# Substitutions in an antibody Fv modelled against a DUF2200 protein

The target is a DUF2200 domain-containing protein from Lactobacillales.

Target sequence: MKEEVDEIICWLTGYSQTELEYQLQKQVTFEQFFAEAPVPNPSRSLITGVVCGVRVEDIEDNLMKEIRYLDKMIDELAKGKKMEKILRS

Starting Fv, numbered sequentially along each chain: VH: DVKLQESGGGLVQPGGSLKLSCAASGFTFSSYDMSWVRQTPEKRLEWVAYISAYSGDTYYPDTVKGRFTISRDNAKNTLYLQMNSLKEDTAMYYCARFYRSVGSPYRLDVWGAGTTVTVSS VL: DIQMTQSPSSLSASLGGKVTITCKASQDIEGDLAWYQHKPGKGPRLLIHYANRLQPGIPSRFSGSGSGRDYSFSISNLEPEDIATYYCLQEYGPLTFGGGTKLEIK

Predicted structure:
């Protein structure tokens, strides 16, 4: 579970595992975390659907959209979707 | 432990306004998305408002959009629903929390006991 | 909007018996369905989430099943505390509820 969550985060943001662990130790805000992402994955725009009653693709605020991409992928993992389906290509 | 309690319901005339409150305790309120859901006199449940934990983004169904405003005060652990231009809005109003944890699907897990709004001419 | 058709609207059953309630969605909702118990004077109580996952603290005599558009909820070994109205909720799109099922014990 932790390994899969970290894989999702690294896919989404372009952080290496070491860079992710460094950001977590610094206790950065979500704003800083996404702002410092080295290579945001362009395939994240393929993430659609609903989390917490709200369609991810309809979100206008850039930071909130990134947070909801992550939330959607984590929810899919909890529902038992295979990683190859979660990590869009 | 986790508790939600609504207040501020009452009798109002058509076209009137009312503000509901929902006091939260037993969890880190600022970390959770919240919703208002109402139960009509016909016993139907209807979602009426949603607010995000982080940015305060809000969403409404067409039936209340433009008339209802959800807001939150994270310092006071309180959720609000401002209701304007009341018409066919008589219902029991509930606040509800979206459960959020790694390894578990998101869901509305905790609801308050509700507060009654009656719109009467 | 996703319409949820819940059946039956009311039913009576004996203590110790079993009841089954159904919800049909107007489209495939991929298992994003929850079941709630509602008693007068209290808020709705989450019983089942994601079609068949029992919420922590809920007795195993409650169960859920289904996929696609068709979902079922069952209570076995009925107890007096089970007198309530039951609702399904879909979370695949903007939240919509079934019409409710009032359960009485005869």

All structures and binding outcomes here are computed predictions, and none is measured experimentally.

## Mutant 1: H:D57L

H:D57L is predicted to be favorable for binding. (H: and L: mark the binder's heavy and light chains; target residues have no prefix.) In CDR-H2, both the old aspartate and the new leucine lie against M64, and a nonpolar side chain probably suits that methionine better than a carboxylate does. Elsewhere, framework residue H:W47 gains contact with G53, while H:Y106 loses contact with C52. This mutant becomes the working design.

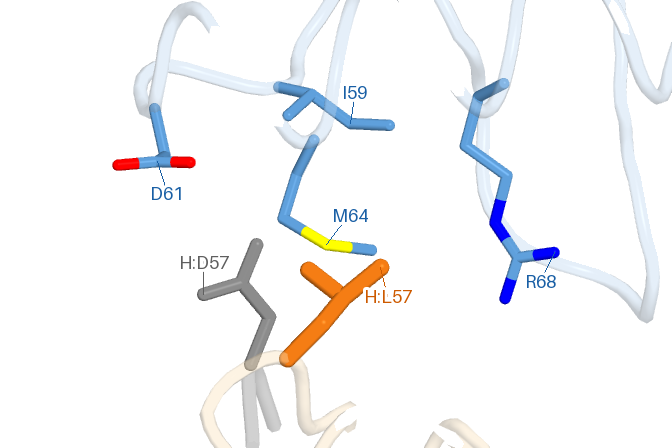
H:D57L near I59, D61, M64 and R68, with the old side chain gray, the new one orange and target residues blue. In every panel, a dashed line is a polar contact in that particular model; only those that persist from model to model count as bonds in the text.

## Mutant 2: L:R53I

Against the target, the L:R53I mutant is predicted to perform worse than the working design. This CDR-L2 arginine hydrogen-bonds to the backbone of A78 and K79, at the end of a helix. Isoleucine is shorter, has no side-chain donor and makes no lasting target contact, so the lost hydrogen bonds are the likely cost. Arginine stays.

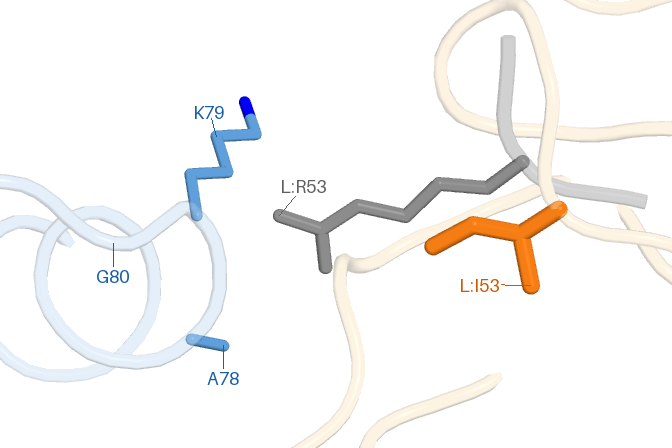
L:R53I with target residues A78, K79 and G80.

## Mutant 3: L:D32E

With L:D32E, the modelled association with the target seems to deteriorate. Glutamate preserves the salt bridge from this CDR-L1 position to K79, but its extra methylene brings the negative charge close to D75, which probably repels it. The neighboring salt bridge between L:E30 and K81 also disappears. Aspartate is retained.

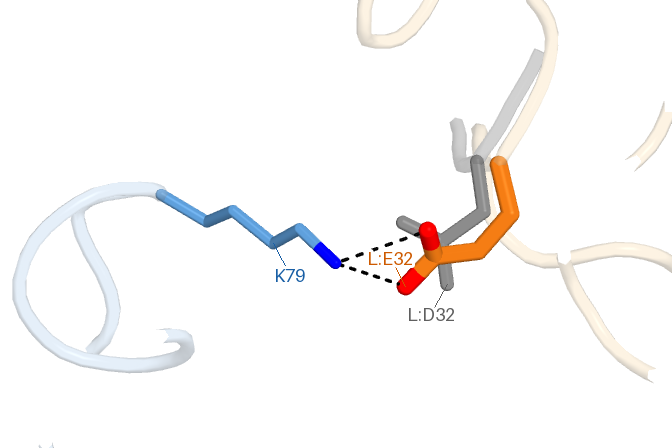
L:D32E with target residue K79.

## Mutant 4: H:F98W

Set against the working design, the H:F98W mutant is predicted to bind tighter. Both aromatic side chains rest on C52 from CDR-H3, so no new partner explains the gain. The larger indole may simply cover this part of the target loop more fully. H:W98 joins H:L57 in the working design.

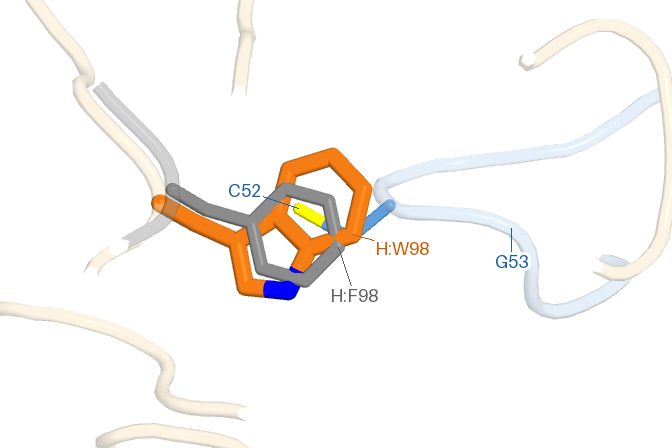
H:F98W with target residues C52 and G53.

## Mutant 5: H:D33I, H:Y50D, H:W98L

The predicted interaction suffers greatly when H:D33I, H:Y50D and H:W98L are combined. All three original residues touch C52. In addition, H:D33 in CDR-H1 forms a salt bridge with R68, while H:Y50 in CDR-H2 hydrogen-bonds to R68 and lies against V54.

The mutant has no reliable modelled placement, so its contacts cannot be read. Removing two aromatic rings and the existing partners of R68 plausibly dismantles this patch, but no single substitution can be blamed. None is kept.

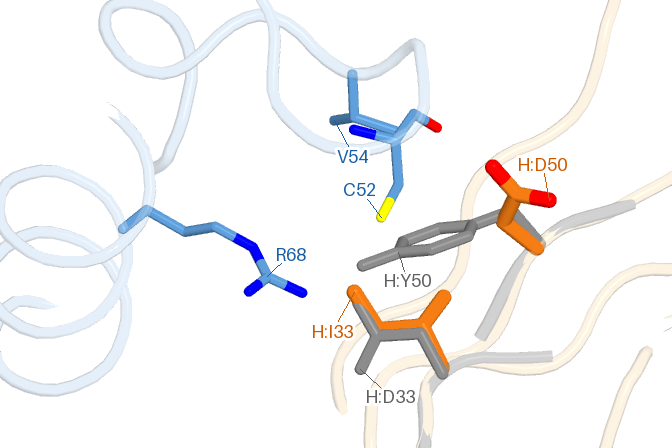
H:Y50D and H:D33I with C52, V54 and R68, the mutant overlaid on the earlier design's pose.

## Mutant 6: L:G93H

The L:G93H mutant is predicted to bind less avidly than the working design. Glycine in CDR-L3 only grazes V50 and G53, whereas histidine presses against R55. H:Y106 regains C52, but the H:W47–G53, H:Y50–C52 and L:E30–K81 contacts are lost. The added bulk may shift the target loop away from its other partners, and glycine remains.

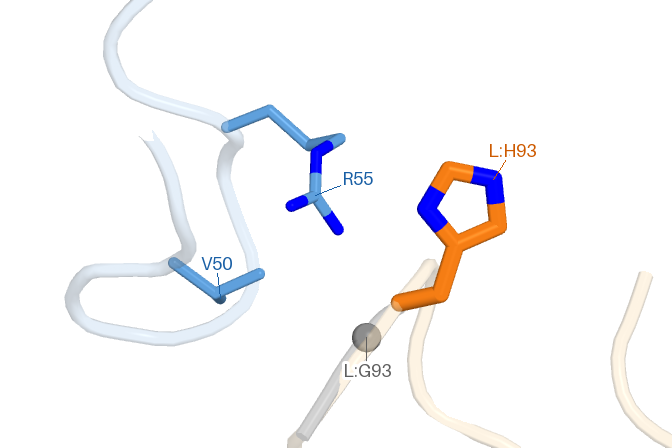
L:G93H with target residues V50 and R55.

## Mutant 7: H:L57F

H:L57F is predicted to be unfavorable for binding. Leucine in the working design contacts I59 and M64. Phenylalanine keeps both and adds V54, while H:D33 loses contact with C52. Since leucine outperforms both aspartate and phenylalanine, the site appears to select for shape as well as nonpolar character. Leucine is retained.

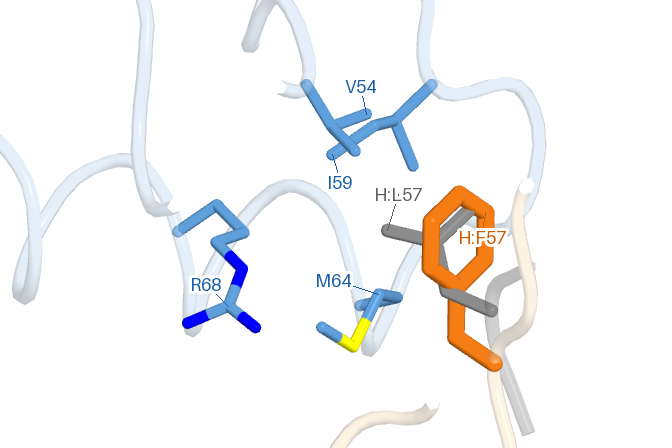
H:L57F with target residues V54, I59, M64 and R68.

## Mutant 8: H:S52L, H:S55G, H:P105F

The mutant carrying H:S52L, H:S55G and H:P105F is predicted to perform far worse than the working design. Both CDR-H2 serines lightly touch M64, and H:S52 also grazes R68. The CDR-H3 proline sits against A78 and K79.

No dependable bound arrangement emerges for the mutant. Larger side chains could crowd the interface, and adding glycine or removing proline could loosen the loops, but these effects cannot be separated. The set is discarded.

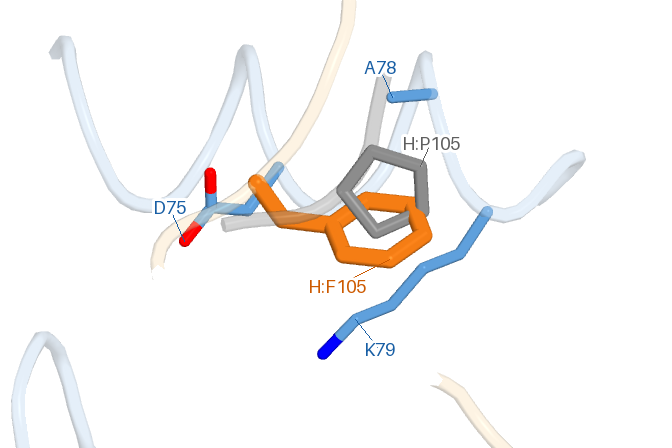
H:P105F with target residues D75, A78 and K79.

## Mutant 9: L:Y50M

With L:Y50M, the predicted association seems to hold. Methionine, like tyrosine, lies along K79 from CDR-L2, suggesting that this contact needs no aromatic ring. H:Y106 gains C52 and the L:E30–K81 salt bridge is lost, so losing that bridge need not by itself mean a worse outcome. The working design keeps tyrosine.

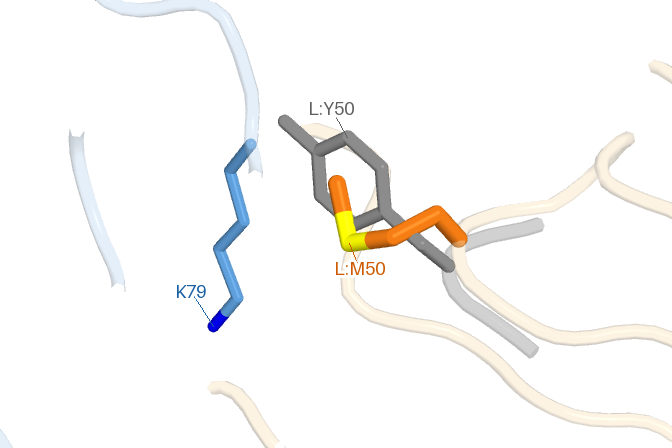
L:Y50M with target residue K79.

## Mutant 10: H:D33N, H:Y50F, H:S104N

Compared with the working design, the H:D33N, H:Y50F, H:S104N mutant is predicted to bind far more weakly. Uncharged H:N33 gives up the salt bridge to R68 and only brushes that residue and C52. H:F50 still contacts C52 and V54 but lacks the hydroxyl that bonded to R68. CDR-H3 position 104 grazes A78 as either serine or asparagine.

Contacts also shift around H:W47, H:R100 and H:Y106. Depriving R68 of both polar partners is the likeliest cause, though the substitutions are not tested separately. None is carried forward.

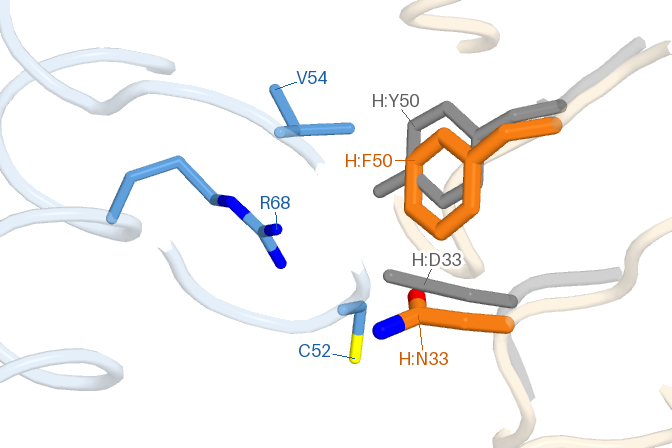
H:Y50F and H:D33N with target residues C52, V54 and R68.

## Mutant 11: H:S52R, H:Y54I, H:P105N

With H:S52R, H:Y54I and H:P105N together, the computed interaction suffers severely. Unlike the small serine, H:R52 reaches I67 and forms a salt bridge with D71, but it also puts positive charge beside R68. In the same loop, H:I54 keeps the tyrosine's contact with F30 but loses I67. H:N105 keeps K79 but loses A78.

Among other rearrangements, H:Y106 loses its hydrogen bond to the D71 backbone. Repulsion and reduced packing may together outweigh the new salt bridge. The working design is unchanged.

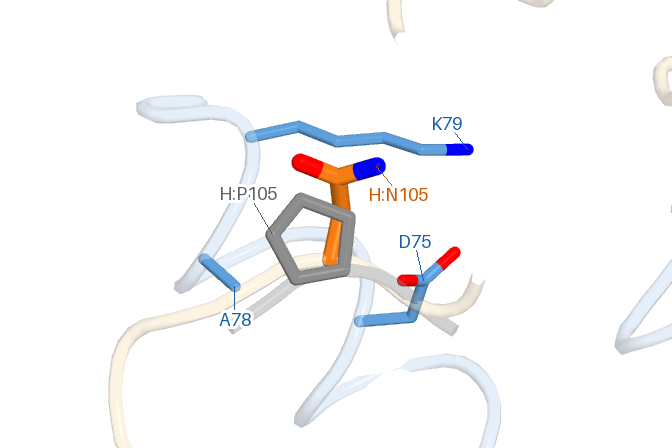
H:P105N with target residues D75, A78 and K79.

## Mutant 12: H:R100M

The H:R100M mutant is predicted to bind more avidly than the working design. This CDR-H3 arginine forms a salt bridge with D71 but sits close to the like-charged R68. Methionine gives up both interactions and settles against C52, while H:V102 gains contact with I74. Relieving the repulsion and adding nonpolar contact apparently repay the lost salt bridge. H:M100 enters the working design.

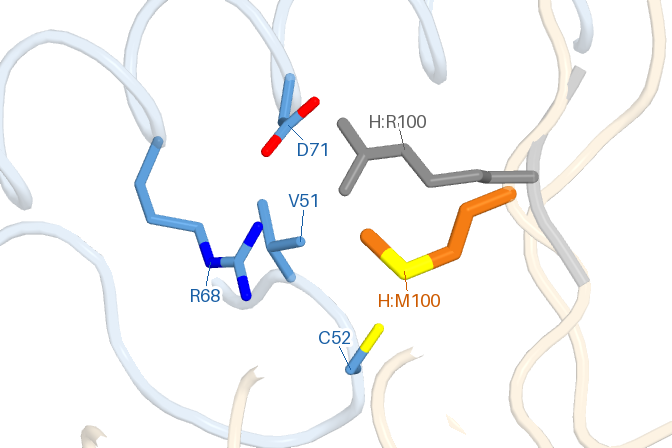
H:R100M with target residues V51, C52, R68 and D71.

## Mutant 13: L:D32W

L:D32W is predicted to be strongly unfavorable for binding. Tryptophan lies against V50 and K79 but cannot replace the aspartate's salt bridge. New contacts appear elsewhere, including a hydrogen bond from the L:Y92 backbone to R55, while H:W47–G53, H:Y50–C52 and L:E30–K81 are lost. Taken with L:D32E, this suggests that the position needs a side chain both short and acidic. Aspartate stays.

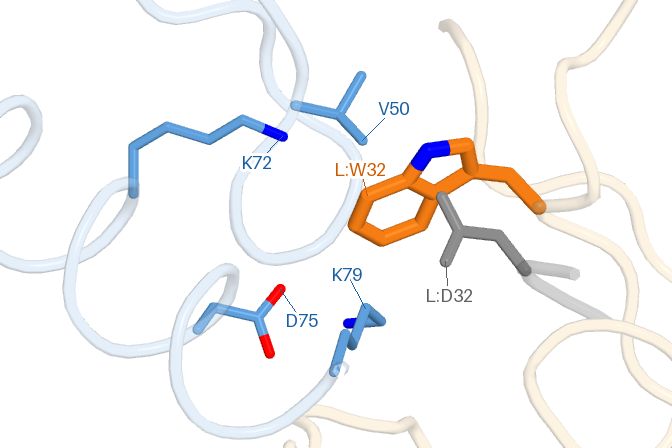
L:D32W with target residues V50, K72, D75 and K79.

## Mutant 14: H:Y50R, L:D32E, L:G93S

The H:Y50R, L:D32E, L:G93S mutant is expected to perform far worse than the working design. H:R50 keeps V54 and hydrogen-bonds to the C52 backbone, but replaces the tyrosine's hydrogen bond to R68 with a nearby positive charge. L:E32 again pairs with K79 while approaching D75, and L:S93, much like glycine, only skims V50 and G53.

H:L57 also loses I59, among other shifts. The two like-charge pairs probably contribute, although only L:D32E has been tested alone. All three substitutions are dropped.

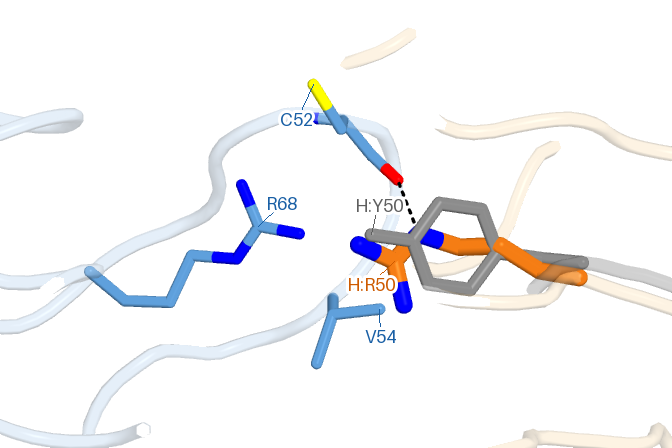
H:Y50R with target residues C52, V54 and R68.

## Mutant 15: H:S52A, H:Y99L, L:Y92H

With H:S52A, H:Y99L and L:Y92H, the predicted association seems to improve. H:A52 grazes M64 and R68, as serine does. H:L99 in CDR-H3, like the tyrosine before it, makes no persistent target contact, and L:H92 in CDR-L3 keeps a light touch on V50 and R55. The only added contact is between H:M100 and D71. The contacts do not clearly explain the gain, and no one substitution can be credited. All three are kept.

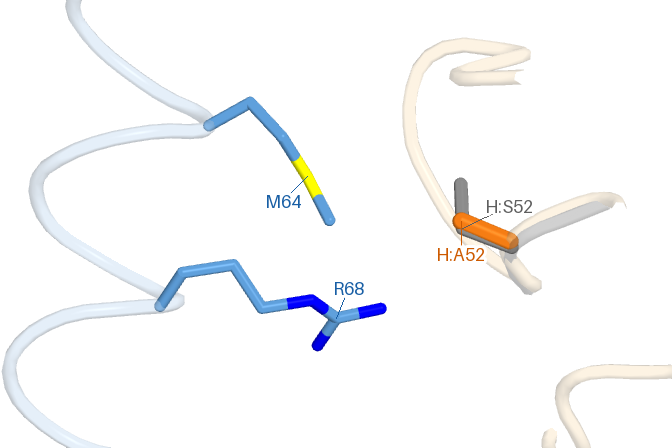
H:S52A with target residues M64 and R68.

## The final design

Mutant 15 is the best design overall, with a confidently modelled interface and far better predicted binding than the starting Fv. It carries H:S52A, H:D57L, H:F98W, H:Y99L, H:R100M and L:Y92H.

Final sequence: VH: DVKLQESGGGLVQPGGSLKLSCAASGFTFSSYDMSWVRQTPEKRLEWVAYIAAYSGLTYYPDTVKGRFTISRDNAKNTLYLQMNSLKEDTAMYYCARWLMSVGSPYRLDVWGAGTTVTVSS VL: DIQMTQSPSSLSASLGGKVTITCKASQDIEGDLAWYQHKPGKGPRLLIHYANRLQPGIPSRFSGSGSGRDYSFSISNLEPEDIATYYCLQEHGPLTFGGGTKLEIK

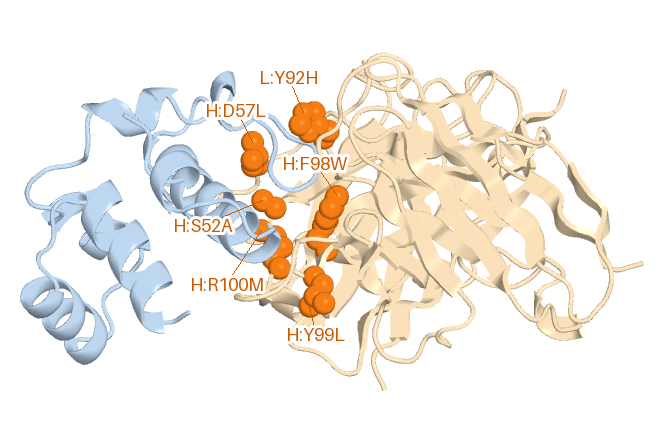
The whole final complex, with the target pale blue, the binder pale orange and side chains that differ from the start as orange spheres.

## What the target wants from a binder

The predictions favor well-fitted nonpolar side chains on the loop around C52 and on M64: tryptophan at H:98, methionine at H:100 and leucine at H:57. H:Y54 on F30, H:P105 on A78 and K79, and H:Y106 along V51, D71 and D75 extend the interface, though none is tested alone.

They also favor precise polar partners. R68 pairs with H:D33 and H:Y50, which are changed only in combinations, always at large predicted cost. K79 prefers the short acid L:D32, and the backbone at A78 takes a hydrogen bond from L:R53. L:50 accepts either tyrosine or methionine.

The features to avoid are positive charge beside R68, an acid long enough to approach D75, and extra bulk at L:32, L:93 or H:57. In these models, a new contact or salt bridge can cost more than it brings when it disturbs the neighboring fit.